# Tuning a nanobody against a ricin B lectin domain protein

The target was a ricin B lectin domain-containing protein from the fungus Rhizoctonia solani, possibly just one domain of the full protein.

Target sequence: MSIEQGKYFIKSLGSESLWVGVGPVPPVYPPYPSPLRGVVDQIRDPITVTPVGGDNYTLKIGRTAIGHDEEGIVRLVHYGDQDVKWAIDRGNGEGQFRIKIPNSDKYWTHSGEAFEPIRLEGANGEKTQLWKFESVN

The binder was a nanobody of 116 residues.

Starting sequence: EVQLVESGGGLVQAGGSLRLFCAASGFTVGFLFTAWLRQAPGKRREWVALIKYDGETFYADSVKDRFTISRDNAKNTVSLQMNSLKPEDTAIYFCARQDRRGNILWGQGTQVTVSS

A model of the two together, with the target as the first chain:
């Protein structure tokens, strides 16, 4: 099953009320690669999901791609390769998904604590790696 | 390195008021937001209030109309005015601030205890 192209709010299933967002983006030059975090719904960001073949997708906030750094923090990418791909596959429940670097064991993982970054970690079988995509429209 | 220090906590009777302060020590640059969070014993930290660099404010439903977050740019402090306090407001209160690189800095917390 694939996710249709569109804008979504992405919810962490490892918490009762946290969503994906970066918080306020600084109006500075050059732009800083802000980490994606678990945030409260009042400051969550719509994420543009675009299928790019198989279970692979590009993810963007506005026009800015979502990628990662060498320490495994999921971040906005302002420079370099803008074509970062994510594999999104089903979790074990209806409407539940896992997000990872394609062909890897590096999954989007969130601790459940507000404002903590989303980190790439090996599969753990926990709700900290489960996500729900809710259409913005 | 920048450190955040909370102050103003204490013991207060239900219905009372307290004002908390979050100050940055050392030489600082601006912050993109400041948030107050609280942690009751045995619970996760929960968000309470947030003020963005442009002055926009947000509150958790549990504290709306009782708590007011405000900023003093000249002193580089953010405060949380807490009115009509209830025993369920008892917690350690933390400030967290997002710096211009997007990192979150945390204070060590200040205890607020509301007795009935």
């Amino acid at each position: 099953m694939s996710i249709e192209q569109g804008k979504y709010f992405i919810k962490s299933l490892g918490s009762e009320s946290l969503w994906v967002g970066v918080g306020p983006v600084p109006p500075v030059y050059p732009p800083y690669p802000s980490p994606l975090r678990g945030v409260v719904d009042q400051i969550r960001d719509p994420i543009t999901v675009t299928p790019v073949g198989g279970d692979n997708y590009t993810l963007k906030i506005g026009r800015t791609a979502i990628g990662h750094d060498e320490e495994g923090i999921v971040r906005l990418v302002h420079y370099g390769d803008q074509d970062v791909k994510w594999a999104i596959d089903r979790g074990n429940g209806e409407g539940q998904f896992r997000i990872k670097i394609p062909n890897s064991d590096k999954y989007w993982t969130h601790s459940g604590e507000a404002f903590e970054p989303i980190r790439l970690e090996g599969a753990n079988g926990e709700k900290t790696q489960l996500w729900k995509f809710e259409s913005v429209n | 390195e920048v450190q955040l220090v909370e102050s103003g906590g204490g013991l207060v009777q239900a219905g009372g008021s307290l004002r908390l302060f979050c100050a940055a020590s050392g030489f600082t640059v601006g912050f993109l937001f400041t948030a107050w969070l609280r942690q009751a014993p045995g619970k996760r930290r929960e968000w309470v209030a947030l003020i963005k660099y442009d002055g926009e404010t947000f509150y958790a439903d549990s504290v709306k109309d009782r708590f007011t977050i405000s900023r003093d740019n000249a002193k580089n402090t953010v405060s949380l005015q807490m009115n009509s306090l209830k025993p369920e407001d008892t917690a350690i209160y933390f400030c967290a601030r997002q710096d211009r690189r997007g990192n979150i800095l945390w204070g060590q917390g200040t205890q607020v205890t509301v007795s009935s």

The site lay mostly in the target's loops: a proline-rich stretch from G23 to P35 that included Y32, a patch formed by V40, Q42 and I43, and a loop from S111 to P117 in which F115 sat between E113 and E116. Strands contributed R37 and R75. Numbering is sequential along each chain and follows no antibody scheme.

The nanobody initially met this surface with all three CDRs and part of its framework. Every structure described here, and every gain or loss in binding, was a computational estimate rather than a measurement.

## Design 1: L to G at position 32

Changing L to G at position 32, in CDR1, strengthened predicted binding to the target. The leucine had rested against target P26, whereas the glycine only grazed P24, V25 and P26. Less contact does not readily explain a gain, though removing the side chain may have let CDR1 settle more easily beside the stiff proline stretch. This design became the running best, and G32 was carried forward.

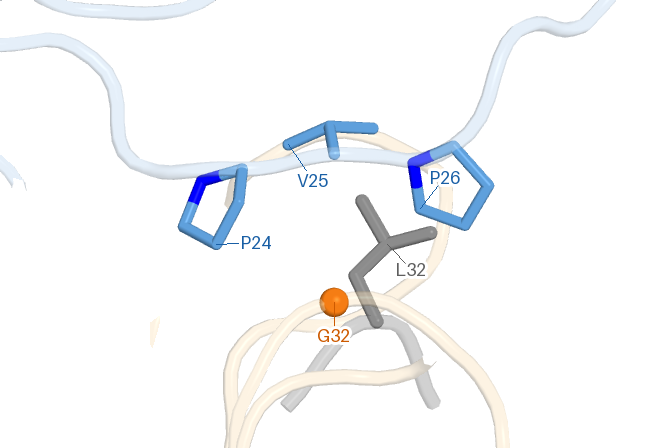
L to G at position 32 beside target P24, V25 and P26, with the old side chain in gray, the new residue in orange and target residues in blue. In every panel, a dashed line is a polar contact in that particular model; a bond that most other predictions lack is treated as absent in the text.

## Design 2: R to I at position 101

The variant with R to I at position 101, in CDR3, was predicted to bind less strongly than the running best. The arginine had lain against target Y32, which the isoleucine hardly reached. A long, flexible side chain probably met that ring better than a short, branched one. R101 stayed.

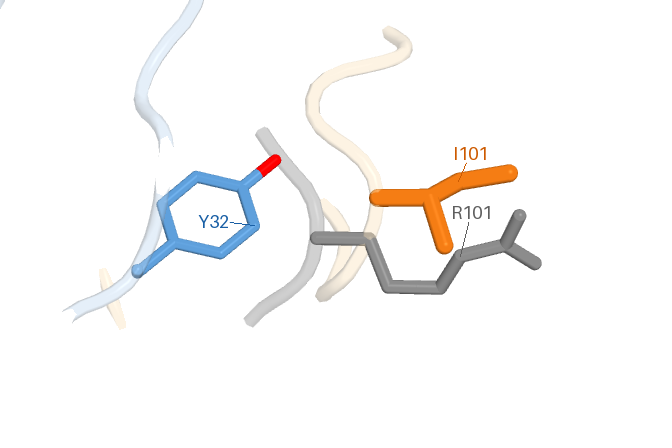
R to I at position 101 near target Y32, with the old binder laid onto the new pose.

## Design 3: F to W at position 33

With F to W at position 33, in CDR1, the modelled binder gripped the target far less tightly. The phenylalanine had touched target P24, I43 and F115, bridging separate loops. Tryptophan kept P24 and F115 but lost I43, and a new contact between binder F31 and target P26 did not compensate. The larger ring probably fitted this hydrophobic junction poorly, and it was not kept.

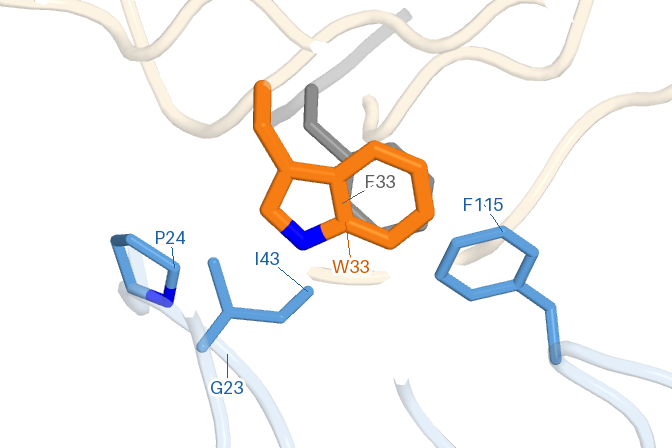
F to W at position 33 among target G23, P24, I43 and F115.

## Design 4: D to H at position 99

Once D was changed to H at position 99, in CDR3, the binder was expected to hold the target more loosely. The aspartate had only brushed target V25, and the histidine made no lasting contact, although binder F31 gained one with target P26. These contacts do not explain the loss. D99 was retained.

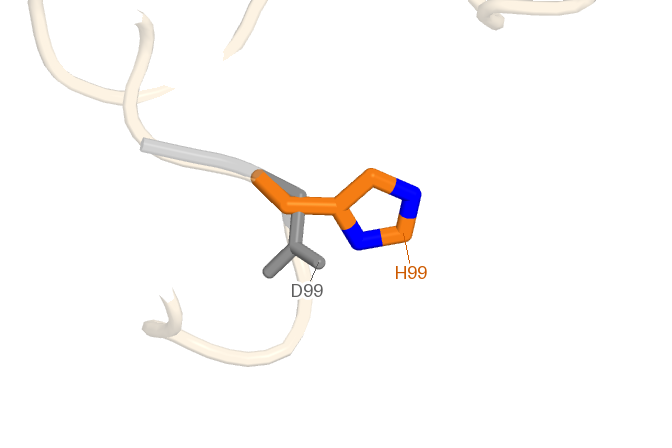
D to H at position 99, with no target residue close enough to be drawn.

## Design 5: I to K at position 104

I to K at position 104, in CDR3, brought computed binding down relative to the running best. The isoleucine had leaned on target R37 and F115. Lysine gave up R37 but kept F115, hydrogen-bonded to the backbone of A114 and F115, and formed a salt bridge with E116. Binder R45 also gained a salt bridge with target E113, and binder Y53 reached target V25.

Against that, binder F33, L37 and W47 lost their contacts with target I43, F115 and Q42, respectively. Polar groups must shed water to pair up, so the new bonds may have been worth less than the lost packing. The substitution was dropped.

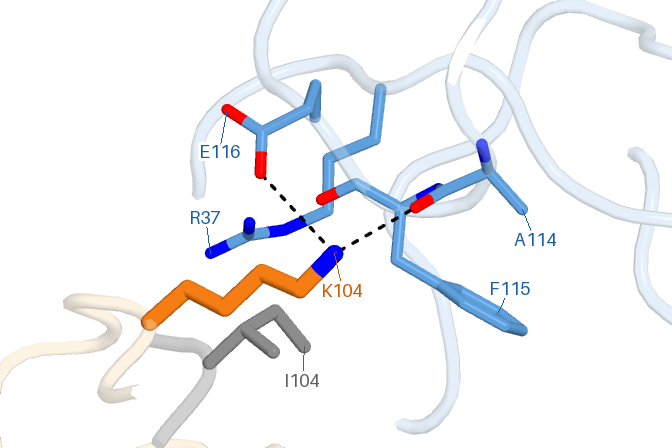
I to K at position 104 with target R37, A114, F115 and E116.

## Design 6: F to Q at position 33 and Y to W at position 53

F to Q at position 33, together with Y to W at position 53 in CDR2, was predicted to be strongly destabilizing for binding. Binder F33 had contacted target P24, I43 and F115, and binder Y53 had covered target P24 and P26. The variant could not be placed reliably, so its contacts were unknown. A polar amide at a hydrophobic junction was a plausible liability, but the two effects could not be separated. Neither substitution was kept.

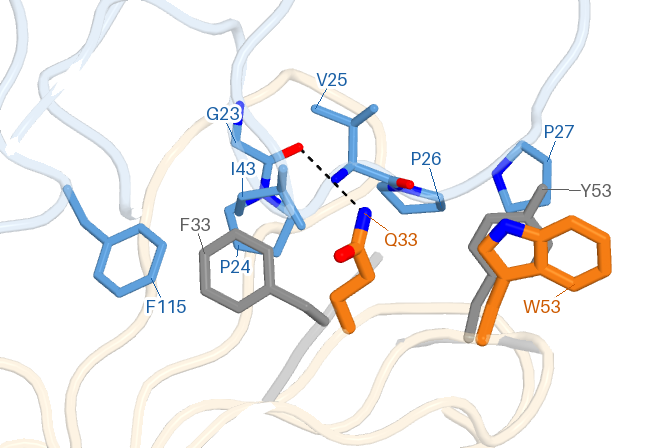
F to Q at position 33 and Y to W at position 53, with target G23 through P27, I43 and F115.

## Design 7: N to W at position 103

N to W at position 103, in CDR3, weakened predicted binding. The asparagine had made only glancing contact with target R37, while the tryptophan lay against target I73 and P117. The added hydrophobic contact leaves the loss unexplained. The running best was unchanged.

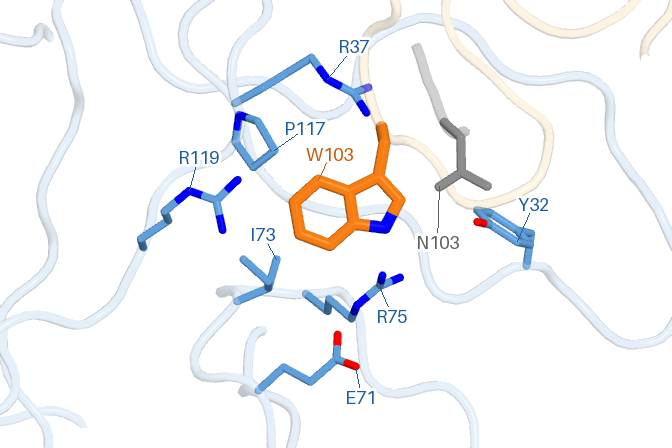
N to W at position 103 amid target residues including R37, I73, R75 and P117.

## Design 8: F to Y at position 33

The variant with F to Y at position 33 was computed to bind far less strongly than the running best. No trustworthy arrangement of the complex emerged. Since tyrosine adds only a hydroxyl, the likely reading is that the space among target P24, I43 and F115 accommodated neither extra length nor a buried polar group. F33 remained.

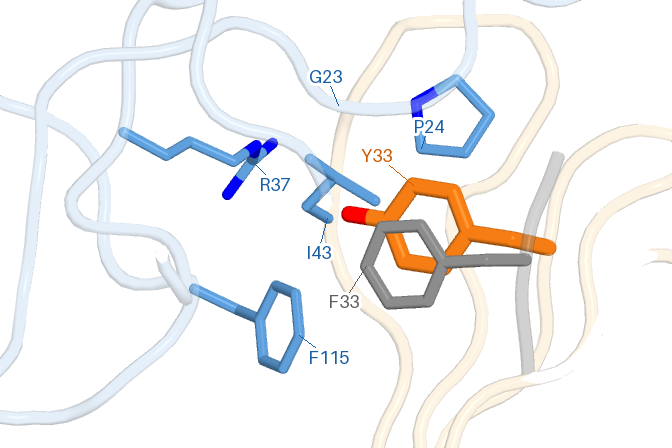
F to Y at position 33 with target G23, P24, R37, I43 and F115.

## Design 9: R to T at position 101 and N to I at position 103

The form carrying R to T at position 101 and N to I at position 103 was predicted to grip the target less tightly. Threonine scarcely reached target Y32, and isoleucine, like the asparagine before it, only skimmed target R37. Binder Y53 and F58 picked up target P27 and I43, respectively, but binder F33 lost I43, and binder Q98 lost its hydrogen bond to the backbone of target V22. The result echoed the shortening of residue 101 in design 2, though either substitution could have contributed. Both were discarded.

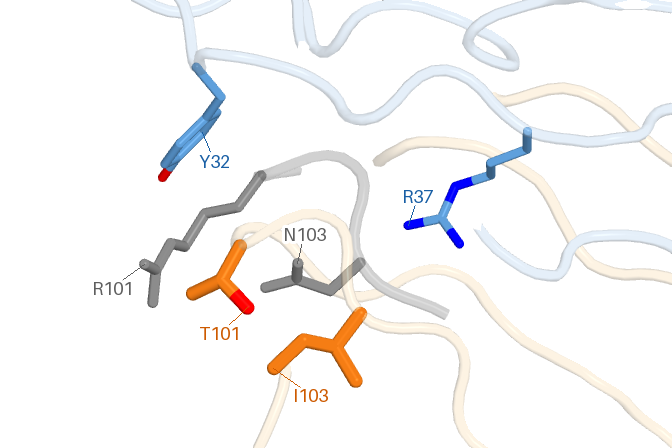
R to T at position 101 and N to I at position 103 near target Y32 and R37.

## Design 10: F to L at position 33 and R to K at position 101

With F to L at position 33 and R to K at position 101 in place, the binder was expected to bind much more loosely. Its placement was too uncertain to say what became of the old contacts, from residue 33 to target P24, I43 and F115 and from residue 101 to target Y32. Hydrophobicity and charge were conserved, which suggests that shape mattered at one or both positions. The running best stood.

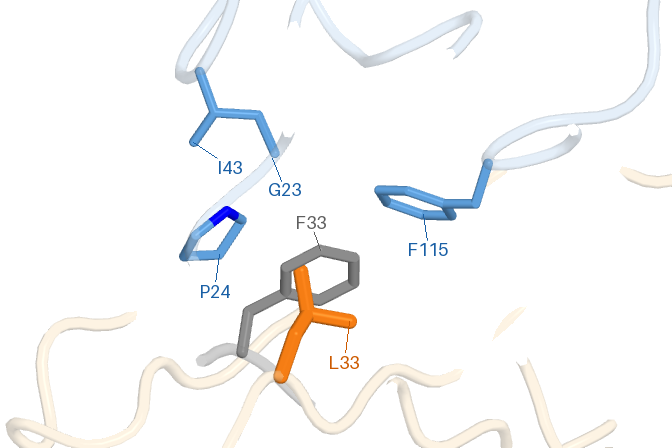
F to L at position 33 with target G23, P24, I43 and F115.

## Design 11: Y to D at position 53

Y to D at position 53 lowered computed binding relative to the running best. The tyrosine had covered target P24 and P26, whereas the aspartate just grazed P24, and neighbouring binder K52 lost P24 too. Binder F31 gained target P26, and binder R101 gained a backbone hydrogen bond with target Y32, without making up the difference. Aromatic rings pair well with prolines, and a small charged group was probably a poor replacement. Y53 was kept.

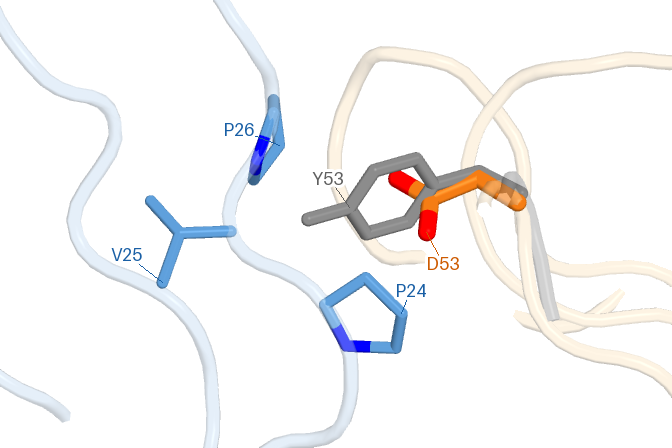
Y to D at position 53 beside target P24, V25 and P26.

## Design 12: K to L at position 52 and Q to M at position 98

K to L at position 52 in CDR2, together with Q to M at position 98 in CDR3, was predicted to be strongly stabilizing for binding. The lysine had touched target P24, and leucine reached both P24 and I43. The glutamine had hydrogen-bonded to the backbone of target V22 and lain against G23 and V25. Methionine gave up that bond and settled against V25, Y32 and R37.

Nearby, binder F31 gained target V25, P26 and Y32, while binder F33 lost target P24 and I43 and binder L37 lost target F115. Nonpolar side chains probably suited this largely hydrophobic surface better, although neither substitution was tested alone. Both were carried forward with G32 as the new running best.

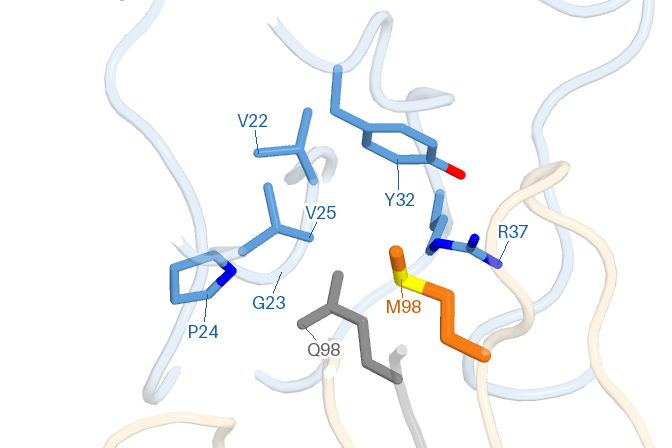
Q to M at position 98 with target V22 through V25, Y32 and R37.

## Design 13: F to M at position 31

F to M at position 31, in CDR1, greatly weakened predicted binding. The ring had spanned target V25, P26 and Y32, whereas methionine made only faint contact with P26. Binder F33, L50 and F58 also lost contacts, while L37, M98 and R101 gained some. A flexible chain apparently could not replace a flat aromatic face here, and F31 stayed.

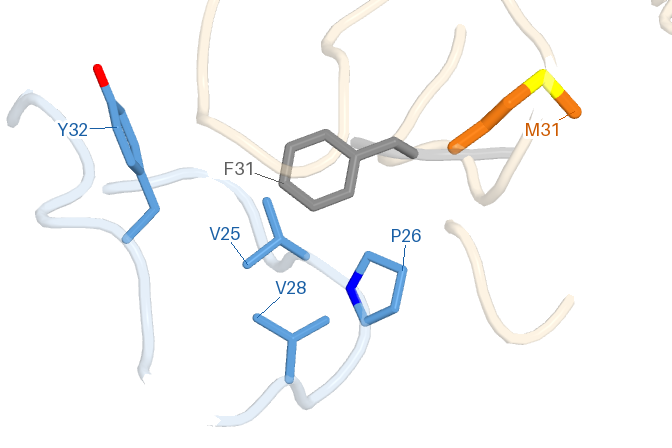
F to M at position 31 with target V25, P26, V28 and Y32.

## Design 14: F to Y at position 58

The variant with F to Y at position 58, in CDR2, was modelled as binding less strongly than the running best. Either ring rested on target Q42 and I43, so the local contacts gave no explanation. Farther away, CDR3 gained contacts, but binder F31 lost target V25 and Y32 and binder F33 lost target R37, which may have been the cost. The substitution was not adopted.

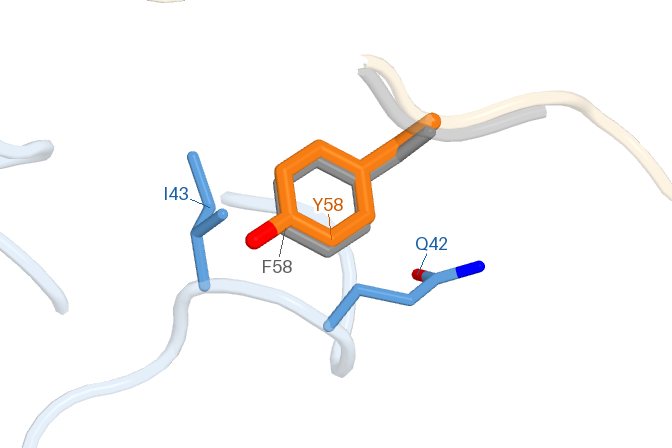
F to Y at position 58 beside target Q42 and I43.

## Design 15: F to L at position 33 and Y to M at position 53

The form with F to L at position 33 and Y to M at position 53 had a far weaker predicted grip, and the binder shifted on the target. Leucine kept target F115 but exchanged G23 and R37 for P24. Methionine found no stable partner where tyrosine had covered target P24, V25 and P26. CDR3 made new contacts, but binder F31 lost target V25, P26 and Y32. Removing both rings seemed to unseat the binder from the proline stretch, with the share of each unresolved. Neither change was retained.

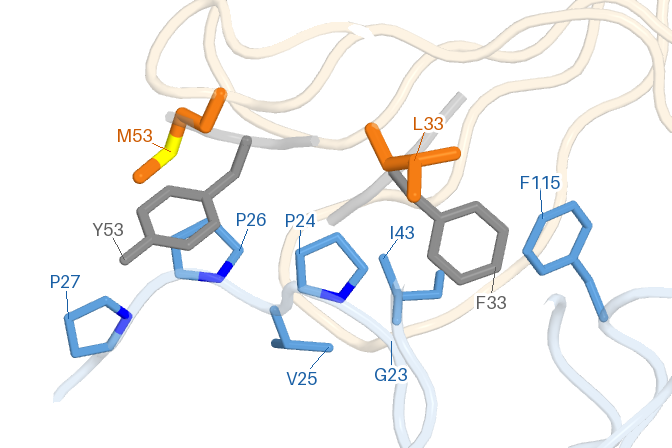
F to L at position 33 and Y to M at position 53, with target G23 through P27, I43 and F115.

## Design 16: G to R at position 102 and I to Y at position 104

Once G to R at position 102 and I to Y at position 104 were introduced into CDR3, predicted binding became much looser. The glycine had made backbone hydrogen bonds with target Y32 and R37, and the isoleucine had sat against target F115 and E116. The variant had no dependable placement. Extra bulk at either position may have crowded a loop that ran close to the target, and both substitutions were dropped.

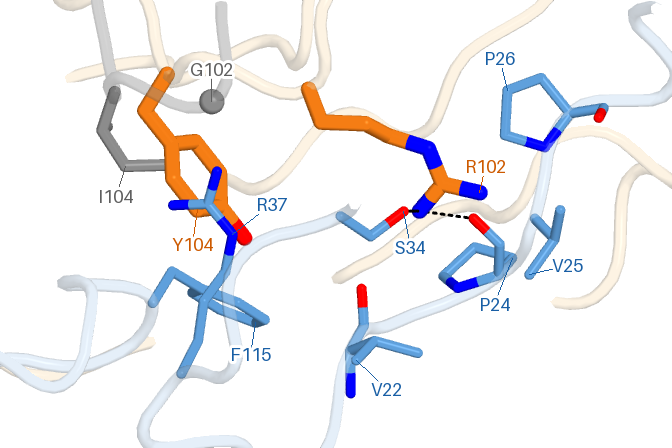
G to R at position 102 and I to Y at position 104, with target residues including V25, S34, R37 and F115.

## The final design and what this target wants

The best design overall was design 12, which carried L to G at position 32, K to L at position 52 and Q to M at position 98. It was predicted to bind far better than the starting nanobody, and its interface was modelled with confidence.

Final sequence: EVQLVESGGGLVQAGGSLRLFCAASGFTVGFGFTAWLRQAPGKRREWVALILYDGETFYADSVKDRFTISRDNAKNTVSLQMNSLKPEDTAIYFCARMDRRGNILWGQGTQVTVSS

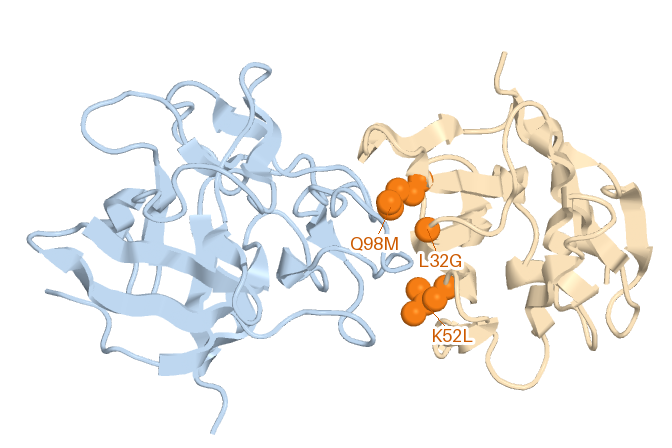
The whole final complex, with the target in pale blue, the binder in pale orange and the side chains that differ from the start as orange spheres.

The predictions favored a closely fitted hydrophobic surface. Aromatic binder residues F31 and Y53 covered the target's proline stretch, and binder F33 lay against target G23, R37 and F115. Every design that replaced F33 fared far worse, even with tyrosine or tryptophan as the only change. Around these rings, the predictions preferred glycine to leucine at 32, the nonpolar pair L52 and M98, and phenylalanine to tyrosine at 58.

In CDR3, they favored keeping D99, the long R101, the small G102, N103 and the aliphatic I104. The framework also contributed, although it was never varied: binder W47 met target V40, Q42 and F115, while binder R44, R45 and W106 engaged the acidic loop around target E113.

The predictions argued against removing the central aromatic rings, adding bulk at positions 102 to 104, or introducing charge at 53 or 104. Extra hydrogen bonds and salt bridges did not raise predicted affinity when they came at the expense of existing hydrophobic packing.